# Side-chain swaps in a minibinder against FlgN

The starting design was a 74-residue minibinder with two helices, modelled against the flagellar protein FlgN from a Planctomycetaceae bacterium.

Target: MQTLDQETALCNALEQSGREYARAIGELDVLMSVLAGGTGDEQTALQLQRLAVRTRDTEARVTPLREQWKAHGKMPGYRLREVMASQERLLGELIQRIDDIERVAREARDQLIPRIDKTTQTREMRSAYARSIRHATE

Starting design: DDDDDDSSVSLLFFFKKEIISVILFELSEIAALYSPMYEYERKDNGGSDGDEEKKKAKKKISKYTKKLEKLFFQ

Predicted complex (target, then binder):
């Protein structure tokens, strides 16, 4: 159990986590292009879900190393502080992309709803039934 | 079920909820990495170089946290 090895292992894991955040940012940019082009579908939603799961898996991998580091109560060294700053920057970019894709997805949904609304108007009973089922499952 | 718009909204909401919770956790963990340096208590020492770095990180994390909370509750 060497403190230097633990900080190095944490830095390595955080750098890998940062690469996964950068990958997620790039994937969100691609998905936004798909949604803006009006071709979003079930596959797009599955890709978003998969992205969220992968991000959670990345966080879970780092957690035990962080807990070991925090238990020692040491001040983070230069490399760890640089990696922390890099992660802050990447998380900020990720937050912006989430805001962007939520807006793009909502705009795409609004375009679809007016087109579908006429059909569902004649099938209003089905829509009300589906919402009633949703209430029952809560 | 048959409501694509309801399904699309539910999946988008799930995506937002999941990824925002991960980011909030990561931000809190970054802040916690500064905490072993006795900075939980806001002692008024003033003028410390380490204090400035922590204040900048804290402000940035607070800004991101507020933005995420707004997105989460939309």
């Amino acid at each position: 159990m060497q403190t230097l090895d633990q900080e190095t292992a944490l830095c390595n894991a955080l750098e890998q986590s940062g690469r996964e955040y950068a990958r997620a940012i790039g994937e969100l940019d691609v998905l936004m292009s798909v949604l803006a082009g009006g071709t979003g579908d079930e596959q797009t939603a599955l890709q978003l879900q998969r992205l969220a799961v992968r991000t959670r898996d990345t966080e879970a991998r780092v957690t035990p190393l962080r807990e070991q580091w925090k238990a020692h109560g040491k001040m983070p060294g230069y490399r760890l502080r640089e990696v922390m700053a890099s992660q802050e920057r990447l998380l900020g970019e990720l937050i912006q992309r989430i805001d962007d894709i939520e807006r793009v997805a909502r705009e795409a949904r609004d375009q679809l709803i007016p087109r579908i609304d006429k059909t569902t108007q004649t099938r209003e009973m089905r829509s009300a039934y589906a919402r009633s089922i949703r209430h029952a499952t809560e | 079920d048959d409501d694509d718009d309801d399904s699309s909204v539910s999946l988008l909401f799930f995506f937002k909820k999941e990824i925002i919770s991960v980011i909030l956790f990561e931000l809190s963990e970054i802040a916690a990495l500064y905490s072993p340096m006795y900075e939980y208590e806001r002692k008024d020492n003033g003028g410390s170089d380490g204090d400035e770095e922590k204040k900048k990180a804290k402000k940035k994390i607070s800004k991101y946290t507020k933005k995420l909370e707004k997105l989460f509750f939309q």

The binder's first helix made most of the interface, running from target A45 and L48 past I98 and L91 to M84. Its second helix lay against target G92, I95 and D99. All structures and binding effects here, however plausible, were computed rather than measured. Each mutant was compared with its parent, the best design up to that point.

## 1. Q74R

There was reason to expect that Q74R would strengthen binding. At the binder's C-terminus, glutamine had only grazed target E102 and R106. Arginine formed salt bridges with target D99 and E102, which apparently outweighed its closeness to the positive R106. The swap was kept.

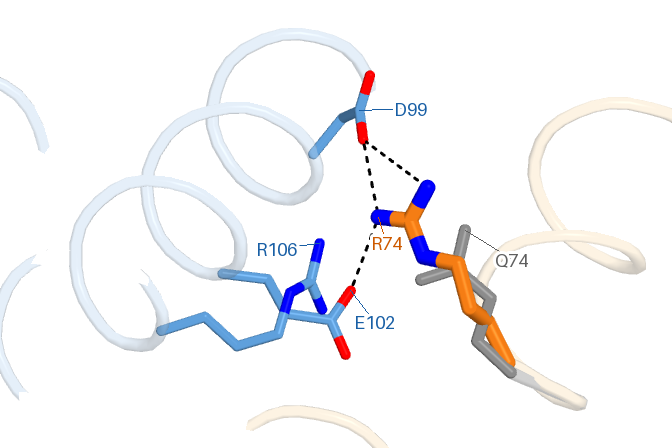
Q74R beside target D99, E102 and R106, with the old side chain gray, the new one orange and target residues blue. Each close-up shows one of several predicted models, with close polar atoms joined by dashes; only those that persist from model to model count as bonds in the text.

## 2. I61V

With I61V, predicted association was strongly disfavored relative to the parent. The second-helix isoleucine had packed against target E88. The valine mutant could not be placed reliably, so the cost of losing one methyl group went unexplained. Isoleucine stayed.

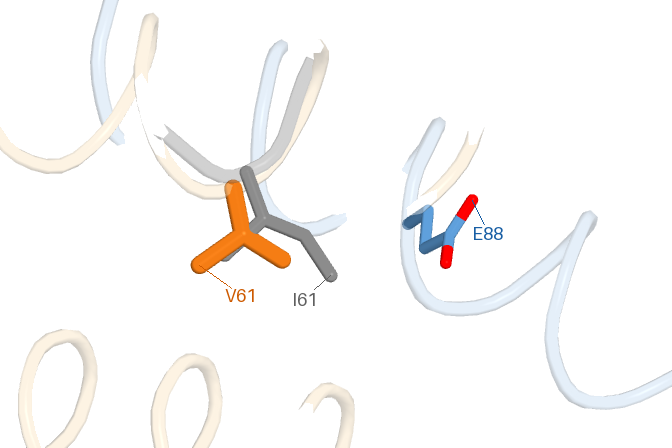
I61V near target E88.

## 3. I30L

Compared with the parent, I30L showed a gain in predicted affinity. In the parent, this first-helix isoleucine rested on target Q87, whereas leucine packed against M84 and E88. Leucine branches farther from the backbone, which may have suited both the helix and this surface. The swap was carried forward.

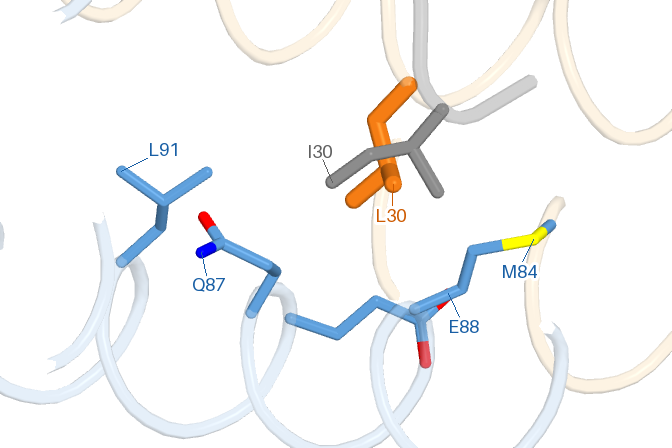
I30L among target M84, Q87, E88 and L91.

## 4. I20V

If I20V were made, the model suggested, binding would be compromised. The first-helix isoleucine had packed against target I98, which the shorter valine scarcely reached. Reduced nonpolar contact was the likely cause, and the swap was dropped.

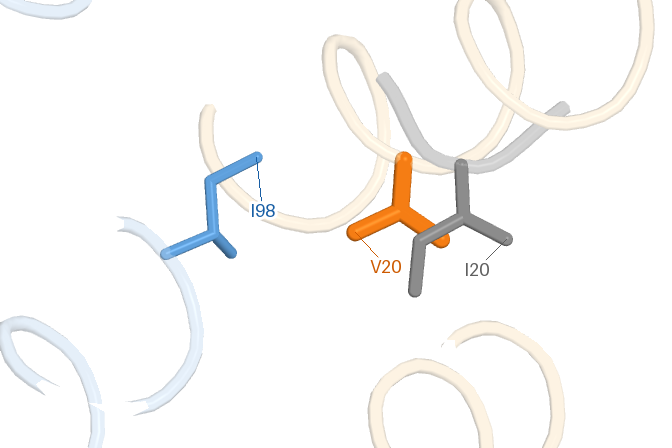
I20V next to target I98.

## 5. Y34K

For Y34K, the model expected binding to fall sharply. Like the tyrosine, lysine touched target M84 from the first helix, and it added a salt bridge with target E88. That ion pair was probably a poor substitute for a broad ring against methionine. Tyrosine was retained.

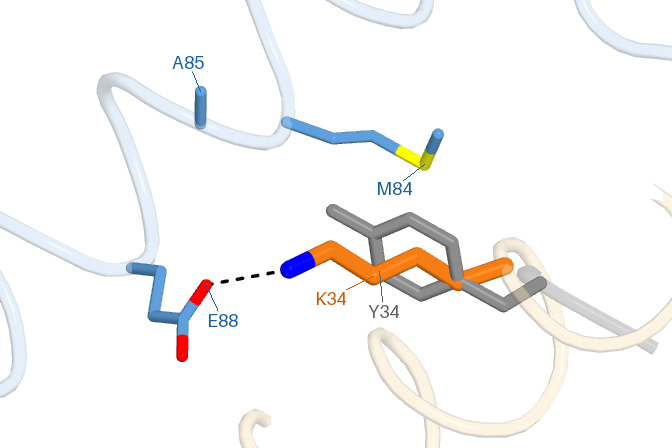
Y34K with target M84, A85 and E88.

## 6. E18R/E53A

E18R/E53A was expected to make binding much weaker. Binder E18, on the first helix, had formed a salt bridge with target R56, and binder E53, on the second, with target R81. Neither replacement held a steady contact. Losing these charge pairs plausibly explained the decline, but their shares could not be separated. Both swaps were discarded.

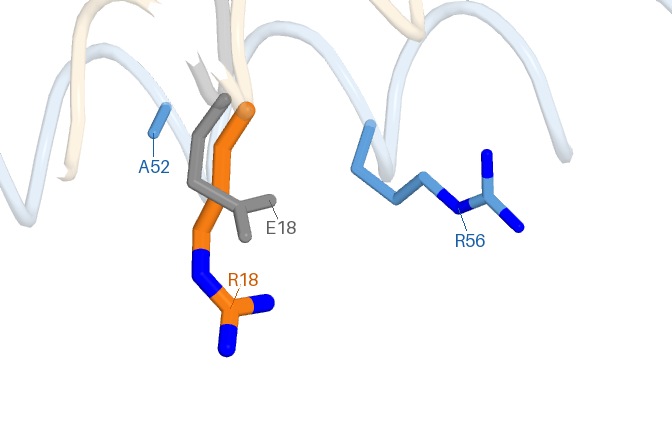
E18R near target A52 and R56.

## 7. S8M/L12V

For S8M/L12V, modelled association was favored over the parent. Early in the first helix, serine had lacked a stable partner, while methionine reached target L35, G40, D41, T44 and A45. Valine kept the leucine's contact with target L48 and added A105. The wider packing probably helped, although neither swap was tested alone. Both entered the parent.

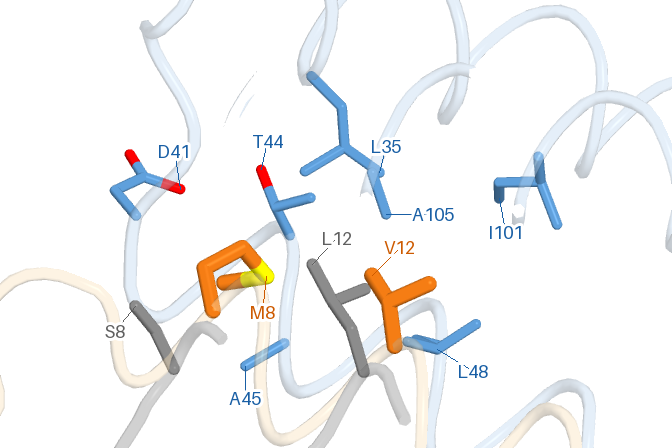
S8M/L12V among target L35, D41, T44, A45, L48, I101 and A105.

## 8. V12Y/L71K

Against the parent, V12Y/L71K showed a large loss of predicted affinity. Binder V12 had sat against target L48 and A105, and binder L71, on the second helix, against target D99. The mutant's position on the target was uncertain. Tyrosine may have been too bulky, but the lysine could also have been responsible. Neither was adopted.

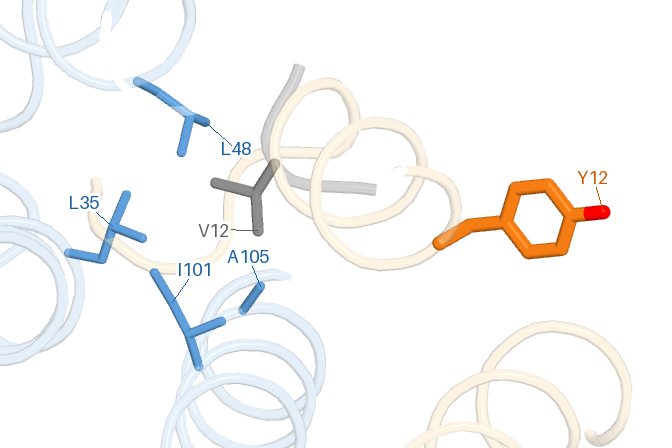
V12Y, laid onto the earlier design's pose, with target L35, L48, I101 and A105.

## 9. R74E

Were R74E made, predicted binding would be severely compromised. The terminal arginine's salt bridges with target D99 and E102 disappeared, and glutamate found no lasting partner. Together with the first mutant, this suggested that the acidic patch preferred a positive side chain. Arginine remained.

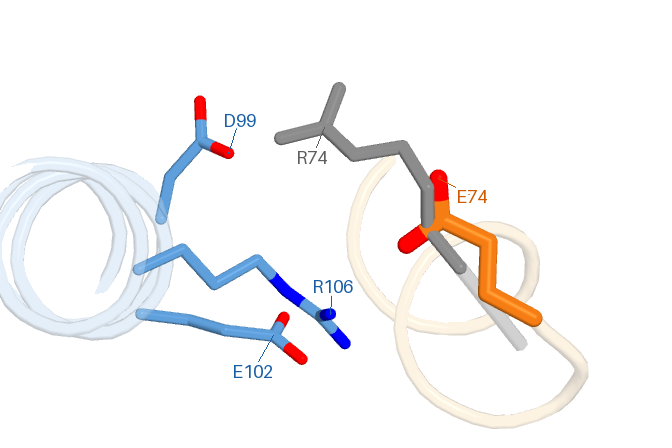
R74E near target D99, E102 and R106.

## 10. L30K

The model expected binding to fall steeply with L30K. Leucine had packed against target M84 and E88, and the lysine mutant gave no dependable pose. A charge may have been unwelcome in a spot suited to nonpolar packing, even with E88 nearby. The parent was unchanged.

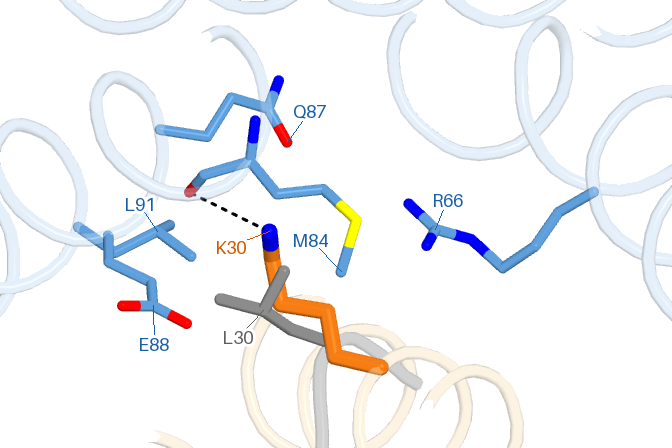
L30K with target R66, M84, Q87, E88 and L91.

## 11. L30M/R74E

There was reason to expect weaker binding from L30M/R74E. Methionine kept the contact with target M84 but traded E88 for Q87, and glutamate again lost the bridges to target D99 and E102. The decline was smaller than with R74E alone, so methionine may have softened it, perhaps through a new salt bridge between binder K16 and target D99. Methionine was not tested by itself, and the pair was set aside.

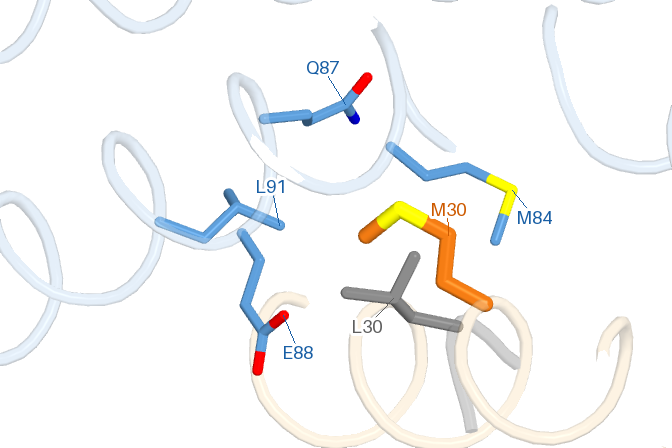
L30M among target M84, Q87, E88 and L91.

## 12. L30Q

With L30Q, computed association was heavily disfavored relative to the parent. Glutamine hydrogen-bonded to target Q87 but gave up leucine's packing on M84 and E88. Elsewhere, binder K67 lost its salt bridge with target D99. The new polar contact apparently could not replace the nonpolar fit, and leucine stayed.

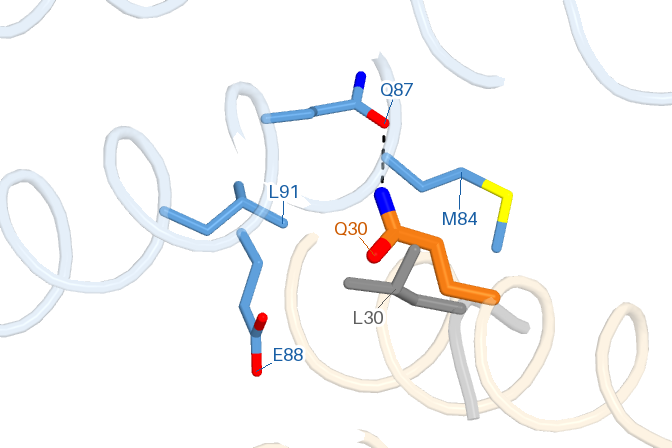
L30Q beside target M84, Q87, E88 and L91.

## 13. L30W

Relative to the parent, L30W showed a large drop in predicted affinity. Tryptophan touched target M84 and E88, as leucine had, and also Q87, but neighboring binder L27 lost contact with target L91. The large ring may have pushed the helix out of its close fit. The swap was not kept.

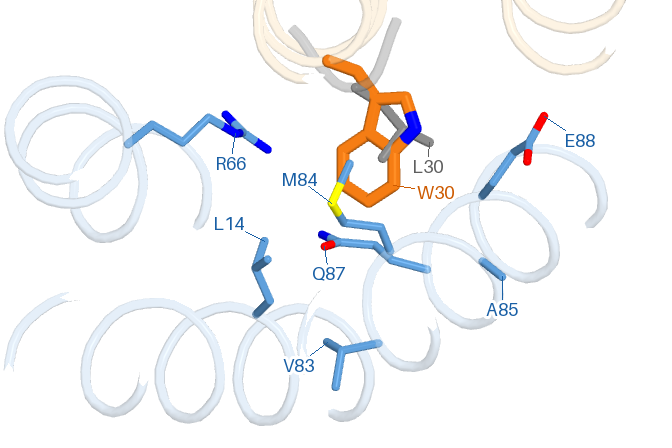
L30W surrounded by target L14, R66, V83, M84, A85, Q87 and E88.

## 14. E41D

If E41D were made, modelled binding would be essentially untouched. This glutamate, in the loop between the binder's helices, had only brushed target M75, and aspartate made no steady contact. Shortening a peripheral side chain while keeping its charge seemed to matter little. The parent stood.

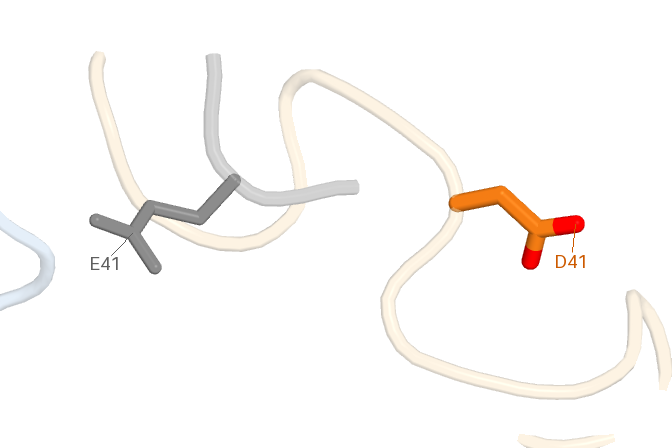
E41D, with the old binder laid onto the new pose and no target residue close enough to be drawn.

## 15. R42V/F72L

For R42V/F72L, the model expected binding to rise. Neither loop position 42 nor second-helix position 72 held a steady target contact before or after. Elsewhere, binder F15 shifted from target Q49 to L28 and L51, and binder I19 from target A52 to T55. Similar shifts had accompanied L30Q, however, so the contacts did not explain the gain or single out either swap. Both were kept.

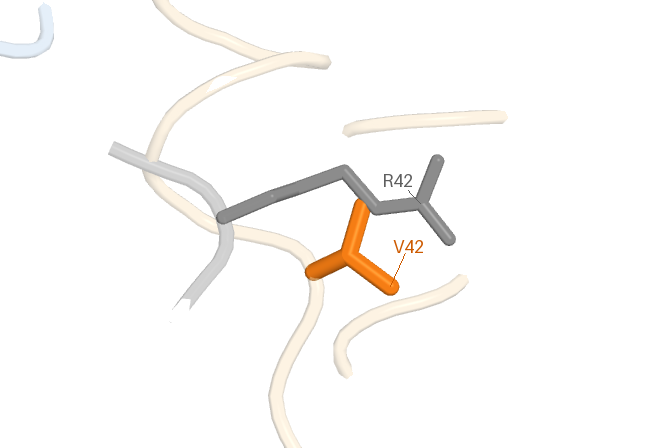
R42V, with the old binder laid onto the new pose and no target residue near enough to be shown.

## 16. K17R/I19M

With K17R/I19M, predicted association was on par with the parent. On the first helix, neither lysine nor arginine at position 17 engaged the target. Methionine kept the isoleucine's contacts with target T55 and I98 and added L51, A52 and L94. The broader contact brought no net benefit in this pairing, and the swaps were not adopted.

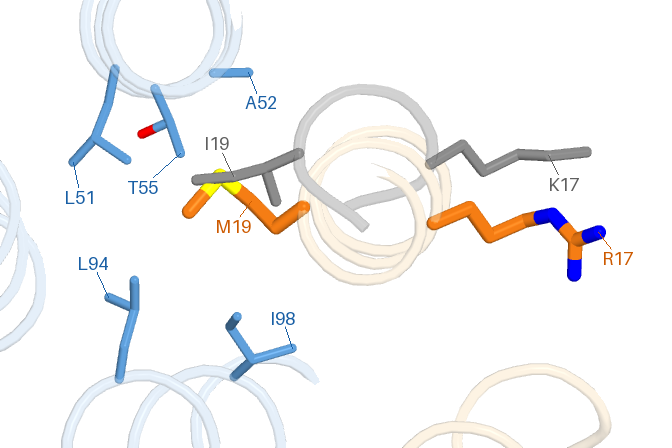
K17R/I19M with target L51, A52, T55, L94 and I98.

## Final design

The best design was mutant 15, which carried S8M/L12V/I30L/R42V/F72L/Q74R. It was predicted to bind far better than the starting design, and its interface was modelled with confidence.

Final sequence: DDDDDDSMVSLVFFFKKEIISVILFELSELAALYSPMYEYEVKDNGGSDGDEEKKKAKKKISKYTKKLEKLLFR

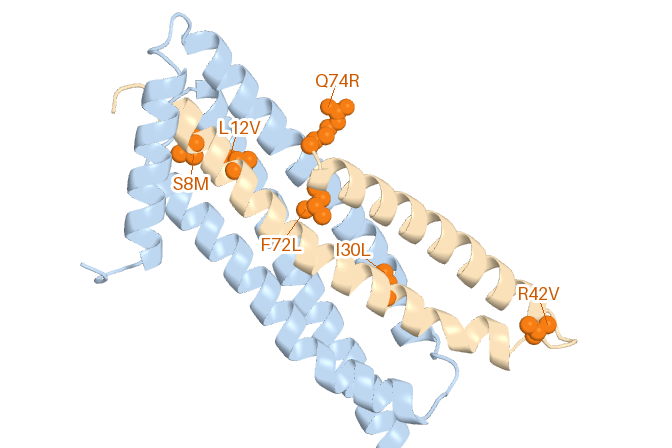
The final complex, with the target pale blue, the binder pale orange and side chains that differ from the start as orange spheres.

## What the target wanted from a binder

The predictions favored a long nonpolar face on the binder's first helix. Binder M8 and V12, introduced together, covered the target's L35/T44 and I101/A105 surfaces. Binder F15, I19, I20, I23 and L27 continued the face across target L48, L51, I98, I95 and L91. At target M84, the preference was for a medium-sized nonpolar residue at binder position 30, with leucine the best supported, and for tyrosine over lysine at 34. On the second helix, isoleucine was preferred to valine at 61, while Y64 and L68 covered target I95.

Around this core, the predictions favored complementary charges. Binder E18 and E53, tested only together, paired with target R56 and R81, and the untested binder E26 and E29 paired with target R66 and K70. Arginine was preferred at binder position 74, near target D99 and E102, although its salt bridges were not among the final model's contacts.

The changes to avoid, by these predictions, were shortening binder I20 or I61, placing lysine, glutamine or tryptophan at 30, and putting an acid at 74. A new salt bridge or hydrogen bond did not make up for giving up a well-fitted hydrophobic side chain at 30 or 34.